# Nanobody design review: probable nicotinate-nucleotide adenylyltransferase

The target is a probable nicotinate-nucleotide adenylyltransferase from an Actinomycetes bacterium.

Target sequence: MHVQVRGHRRRPHARLSVTSRGLLGGTFNPPHVGHLALARAALAGLGLDSVALVPVRTPPHKPLPDDPGPELRLELCRLAVRDEPGIGVLDLEIARPGPSYTVDTLRTLHECDPSDELTFIVGADVAAGLHDWREPREVLRLARLAVVGRGGIGDSQLRERLTDLHDGTRIIFFEMTAIDVSSTLVRERIAAGSGAVGLMPEAVAARVSELDLYRDGDA

Starting nanobody, numbered sequentially along the chain: QVQLQQSGGGLVQAGGSLRLSCAASGRNFSLRNFGWFRQAPGKEREFVGGITGAVGTITYADSVRGRFTISRDDAKATVYLQMNSLKPEDTAVYYCATRSPWYYDWDYGDNIIWGQGTQVTVSS

Here is the predicted structure of the unmutated complex.
């Protein structure tokens, strides 16, 4: 007997009227298999109902190398997730002028559905700078912070350094199998003409090739 | 929860025009994905077009491209379908639909909220 499993899932025993949502921020220049692996790990490991990629409009601090622009990065994100159950894309940072502050994103989502439980997903190095974020206490009031941990004492030390910002319940750690892919690696491989196959979701790779993106790295 | 109230529709001669409205209640209008669908007698419900996200990316089915226009008024929390150059084969019940901003595709049925439907009849 063959039983087809639908791509839609509802969590058994979820509380009525509460939906748990993850946010994975980034530049996605381009989105790659590492981004999807992280989103899947958070979706499953934290018991989330959904995870959304949240591309920034303008990256902070430094120009984005070979940036095709925020609209194309958004398109690539949508292609990356089109066959990914429970993973979507939020365009609110791209739609918004000015700097993309996480607290503003979380406020907008909270106003849109106050009953959603929000989790912001970050790496340990980004989380270590939480005191320097705009309104970090408000970030932790509006969302949990889920840190892709290194395990052991390092995670405990990071948790201790952040305790003055929250009551100990707003920062959680999870682990995933390391995937050694970065947008920089992908762009370097494309510019060199050497094997970016398997580093991007298939639809993303096809679109990048069609538009000749990242080809020469400013050569 | 979001509720959708449709208006417009009716009987029109071929080559004519109609404008359908879909007023949304509830919060998060500007972030939600909206779509228009139609169902002719004896046929499956089919996608007509949609407006996605806060950026407002618009897509159309090939059968209506160039004749139909989707627009959104955030202040009135209303999505419109302007239908021009109507043909008898456009005769159908038209539905607006919305889904959570957390999902891109219309493939996840459990999260779709449908309007009540509006009959459009195009006479030859």
């Amino acid at each position: 007997m063959h039983v087809q499993v639908r791509g839609h899932r509802r969590r058994p025993h979820a509380r009525l009227s509460v939906t748990s949502r993850g946010l994975l921020g980034g530049t996605f220049n381009p989105p790659h298999v590492g981004h999807l692996a992280l989103a899947r790990a958070a979706l499953a490991g934290l018991g989330l109902d959904s995870v959304a990629l949240v591309p920034v409009r303008t990256p902070p601090h430094k120009p984005l190398p070979d940036d095709p622009g925020p609209e194309l990065r958004l398109e690539l994100c949508r292609l990356a997730v089109r066959d990914e159950p429970g993973i979507g894309v939020l365009d609110l940072e791209i739609a918004r002028p000015g700097p993309s502050y996480t607290v503003d994103t979380l406020r907008t989502l909270h106003e849109c559905d106050p009953s959603d439980e929000l989790t912001f997903i970050v790496g340990a190095d980004v989380a270590a700078g939480l005191h320097d974020w705009r309104e970090p206490r408000e970030v932790l009031r509006l969302a949990r912070l889920a840190v892709v941990g290194r395990g052991g004492i390092g995670d405990s030390q990071l948790r201790e350094r952040l305790t003055d910002l929250h009551d100990g319940t707003r920062i959680i750690f999870f682990e995933m199998t390391a995937i050694d892919v970065s947008s920089t690696l992908v762009r370097e491989r494309i510019a060199a003409g050497s094997g970016a196959v398997g580093l991007m979701p298939e639809a993303v790779a096809a679109r990048v090739s069609e538009l000749d993106l990242y080809r020469d790295g400013d050569a | 929860q979001v509720q959708l109230q449709q208006s417009g529709g009716g009987l029109v001669q071929a080559g004519g025009s109609l404008r359908l409205s879909c007023a949304a209640s509830g919060r998060n209008f500007s972030l939600r994905n909206f779509g228009w669908f139609r169902q002719a007698p004896g046929k499956e419900r089919e996608f007509v077009g949609g407006i996605t996200g806060a950026v407002g990316t618009i897509t159309y089915a090939d059968s209506v491209r160039g004749r139909f226009t989707i627009s959104r008024d955030d202040a009135k929390a209303t999505v419109y379908l302007q239908m021009n150059s109507l043909k008898p084969e456009d005769t159908a019940v038209y539905y607006c639909a919305t889904r959570s901003p957390w999902y891109y595709d219309w493939d996840y049925g459990d999260n779709i909220i449908w309007g009540q439907g509006t009959q459009v009849t195009v006479s030859s």

All structures and binding effects described here are computed predictions, not laboratory measurements.

## Step 1

The predicted outcome for L31->N/Y103->H/Y104->F, against the starting design, is a loss. Binder N31 gives up leucine's packing on target C112, and H103 loses tyrosine's hydrogen bond to target R21 and contact with S50. The pose shifts, and new packing of F104 on target I87 and G88 apparently cannot compensate. The starting design remains the current lead.

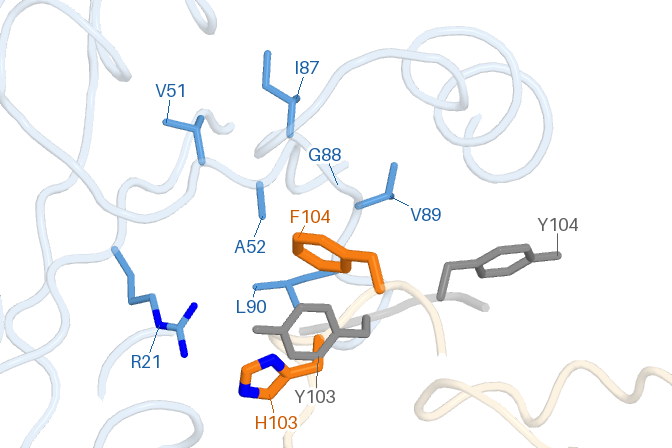
Y104->F/Y103->H near target R21, I87 and G88, with old side chains gray, new ones orange and target residues blue. Here and below, any dashes link polar atoms that lie close in one sampled model; the description keeps to bonds found in a majority of the models.

## Step 2

The binder carrying T52->Y/Y103->D/D105->H is predicted to far outperform the current lead. In a shifted pose, CDR3's H105 lies against target R82 and hydrogen-bonds to the backbone of V81, R82, E84 and I87. Binder positions 52 and 103 both lose contacts, so histidine is the plausible contributor, though it is not tested alone. All three changes carry forward.

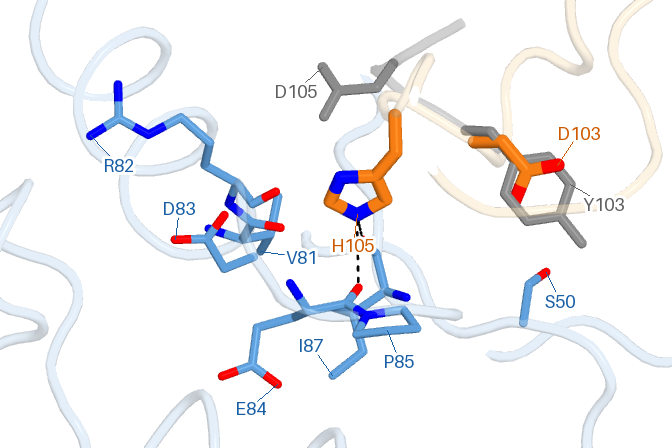
D105->H/Y103->D with target S50, V81, R82, E84 and I87.

## Step 3

I read N28->G/G53->D/G56->Y as a large loss for predicted binding, with no reliable pose. Binder N28 had rested on target C112, and both CDR2 glycines lay near target D91. Crowding or charge repulsion there could be responsible.

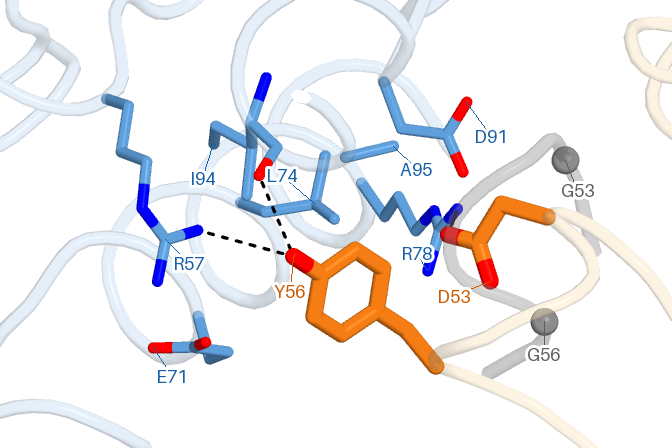
G53->D/G56->Y near target L74, R78 and D91.

## Step 4

When V55->A/H105->N/Y108->N is modeled, the complex is destabilized. Binder A55 keeps its backbone hydrogen bond to target D91 but loses valine's hydrophobic contacts with L74, I94 and A95. N105 only grazes target R82, and N108 lets go of target D83 and P85. Any of these losses could matter, and the current lead stays.

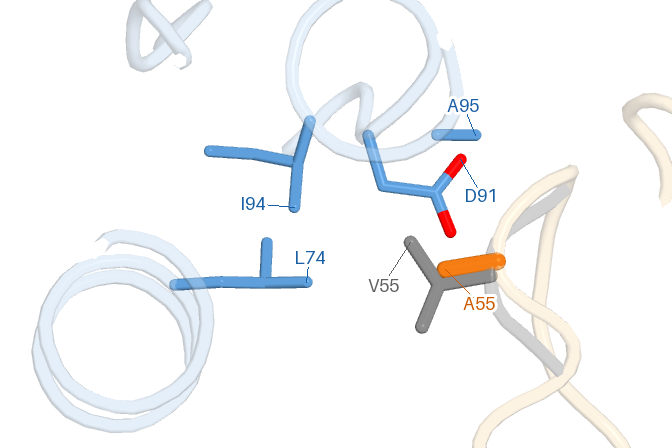
V55->A beside target L74, D91, I94 and A95.

## Step 5

For L31->M/Y52->G/T57->E/P101->W, the computed result against the current lead is a large loss. The contacts do not explain it: binder E57 turns a hydrogen bond with target R78 into a salt bridge, W101 gains packing on target L90 and L109, and M31 and G52 keep their predecessors' contacts.

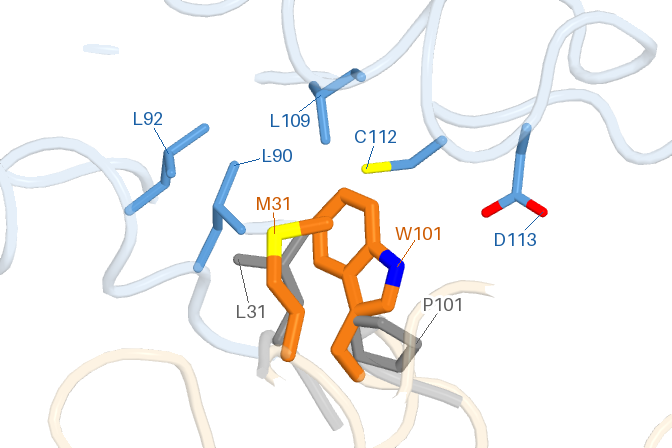
P101->W/L31->M near target L90, L109 and C112.

## Step 6

With L31->F/A54->I/P101->Q, the binder is expected to outperform the current lead. In CDR1, F31 covers target T108 as well as C112. In CDR2, I54 keeps the backbone hydrogen bond to target D91 and adds packing on L92 and A95. In CDR3, Q101 settles against target L90. Burying more nonpolar surface probably helps, and all three changes are kept.

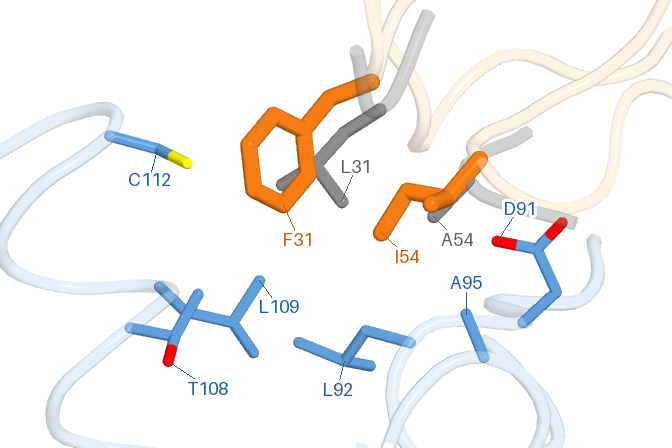
A54->I/L31->F with target L92, A95, T108 and C112.

## Step 7

As I see it, F31->I/V55->L/D103->K/Y104->L makes little difference to predicted binding. I31 loses target T108, L55 loses target L74, and K103 forfeits the salt bridge that D103 now makes with target R21. New hydrogen bonds, from binder L104 to the backbone of target I87 and from Q101 to that of target V89 and D91, may offset this. The current lead stands.

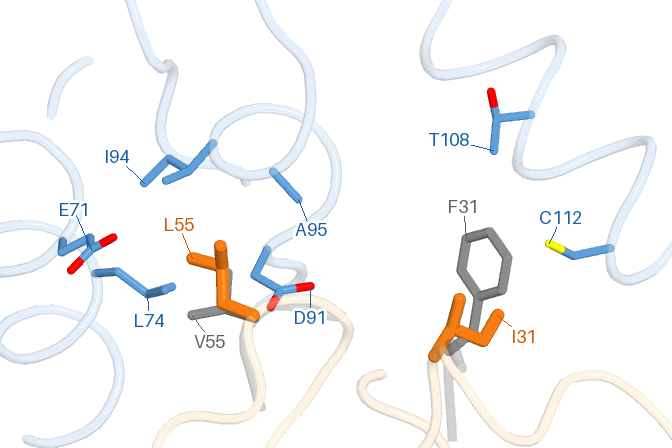
V55->L/F31->I near target L74, I94, T108 and C112.

## Step 8

Modeling Y52->H/W102->F/Y108->K strongly destabilizes the complex, leaving no dependable placement. In the current lead, W102 spans target R21, L23, A52, L90, L109 and L118, while Y108 rests on target P85. A smaller ring at 102 may underfill that largely hydrophobic patch, but its effect is not isolated.

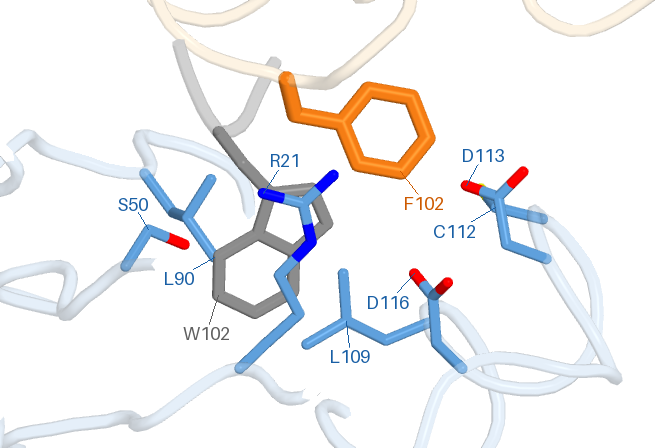
W102->F laid onto the earlier design's pose, near target R21, L90 and L109.

## Step 9

The predicted outcome for Y52->F/Y104->G/Y108->W, relative to the current lead, is a large loss. Glycine removes the binder side chain that lay on target R78 and V81, and tryptophan enlarges the one on target P85. The variant's position is too uncertain to show which matters.

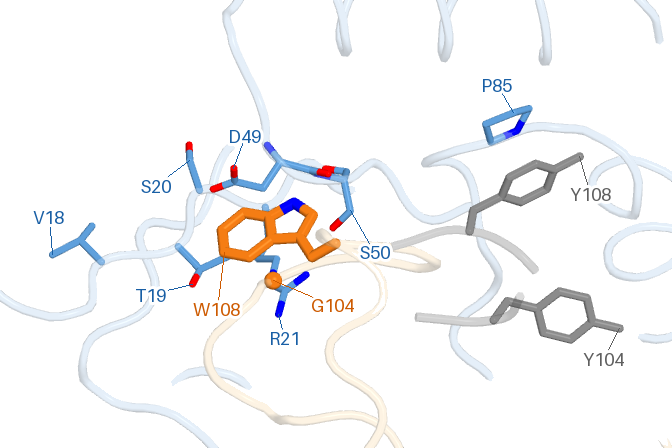
Y108->W/Y104->G laid onto the earlier pose, with target R21, S50 and P85.

## Step 10

Carrying Y52->P/D103->E/Y108->M, the binder falls far below the current lead in predicted binding and has no clear pose. E103 retains the charge that paired with target R21. Proline may distort CDR2, or methionine may be a poor substitute for the ring against target P85.

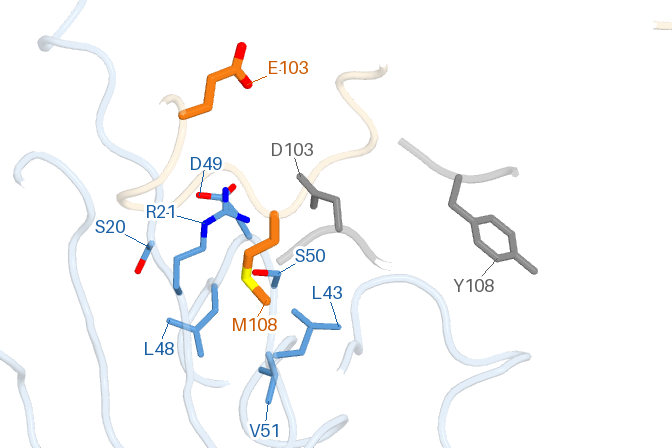
Y108->M/D103->E superimposed on the earlier pose, near target R21, D49 and S50.

## Step 11

I take W102->S/D103->L/Y104->A to be a large loss for modeled binding. CDR3 sheds its broad tryptophan contact, the charge facing target R21 and the ring on target R78 and V81. No credible complex emerges, plausibly because so much contact surface goes at once.

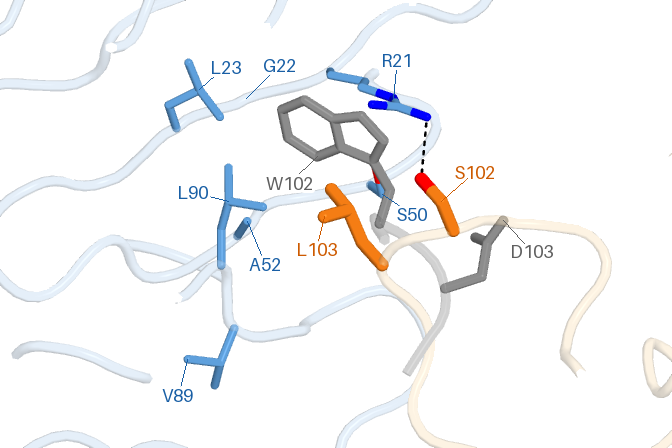
W102->S/D103->L with target R21, L23, A52 and L90.

## Step 12

When V55->A/T57->I/Y108->T is modeled, the complex is greatly destabilized and its geometry is uncertain. Binder T57 had only brushed target L74 and R78. As in step 4, V55 is shortened and Y108 replaced, which suggests that their packing matters without separating their roles.

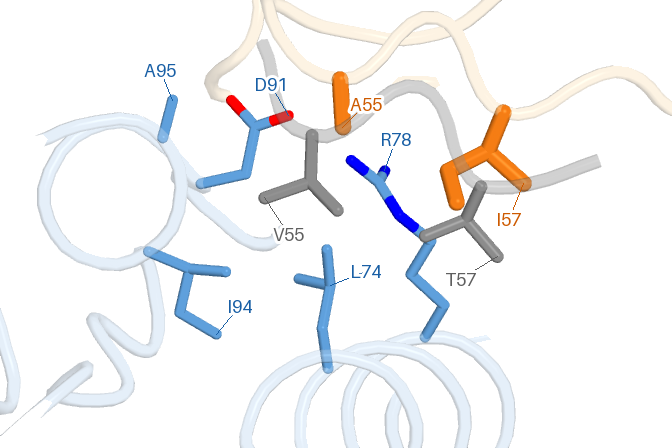
V55->A/T57->I near target L74, R78 and I94.

## Step 13

Against the current lead, Y52->S/S100->I/D103->L/Y104->F gives a large predicted loss, with no trustworthy pose. Leucine cannot keep D103's salt bridge to target R21. Binder Y52 and S100 made only light contact, so any effect of theirs may come through loop shape.

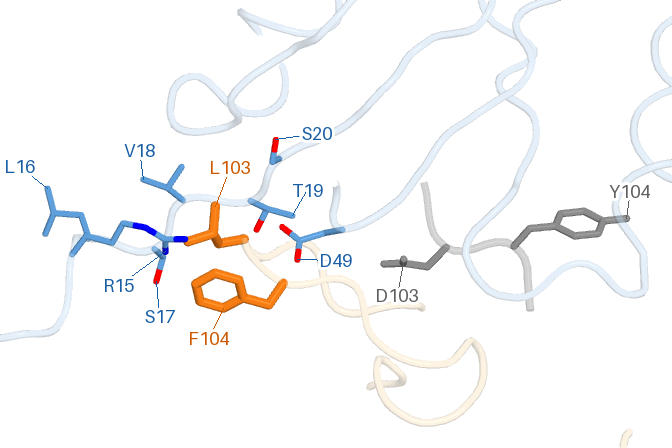
Y104->F/D103->L laid onto the earlier pose, near target V18, T19, S20 and D49.

## Step 14

The binder with R27->Y/G53->V/S100->K is predicted to underperform the current lead by a wide margin, and cannot be placed reliably. R27 had hydrogen-bonded to the backbone of target E111 and C112. Besides that likely loss, V53 may crowd target D91, and K100 may repel target R21.

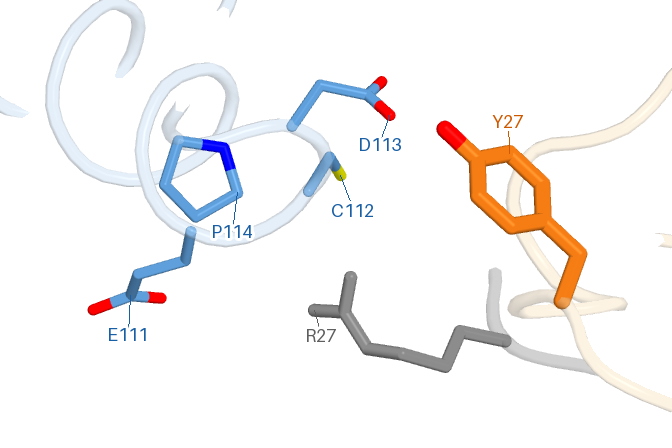
R27->Y superimposed on the earlier pose, beside target E111, C112 and D113.

## Step 15

I read Y104->G/H105->N/G109->P/D110->A as a gain for predicted binding. G104 gives up packing on target R78 and V81, and N105 retains only target R82 among histidine's partners. Binder R27 and W102 also lose target E111 and L118, respectively. However, Q101 gains hydrogen bonds to target D91 and the V89 backbone.

Binder P109 and A110 make no lasting contact, so they may act by reshaping CDR3. Y104->G and H105->N each appeared in a losing variant, suggesting that the combination matters. All four changes are kept.

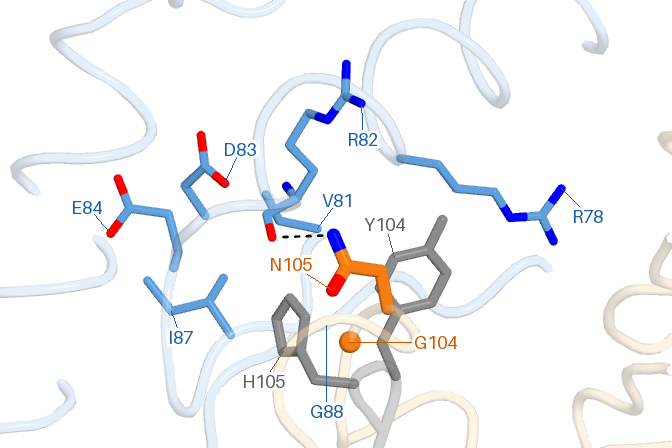
H105->N/Y104->G with target R78, V81, R82, I87 and G88.

## What this target wants

The best design combines steps 2, 6 and 15, and is predicted to bind far better than the start, with a confidently modeled interface.

Final sequence: QVQLQQSGGGLVQAGGSLRLSCAASGRNFSFRNFGWFRQAPGKEREFVGGIYGIVGTITYADSVRGRFTISRDDAKATVYLQMNSLKPEDTAVYYCATRSQWDGNWDYPANIIWGQGTQVTVSS

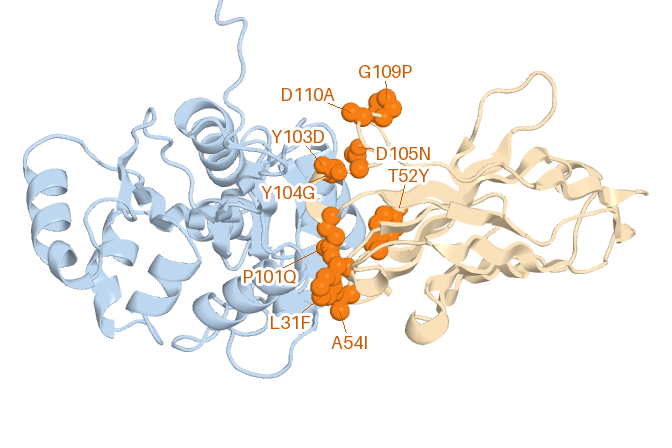
The final complex, with the target pale blue, the binder pale orange and side chains that differ from the start as orange spheres.

The predictions favor hydrophobic packing from all three binder loops: aromatic F31 on target T108 and C112, branched I54 and V55 around target L74, L92, I94 and A95, and bulky W102 across target L23, A52, L90 and L109. They also favor tyrosine at binder 108, against target D83 to P85.

The favored polar groups largely engage target backbone: binder R27 and N28 at C112, Q101 at V89 and D91, and histidine or, in the final context, asparagine at binder 105 against target R82.

The predictions argue against shrinking binder V55 or W102, enlarging G53, or replacing Y52 or Y108, although each was only ever changed alongside other residues.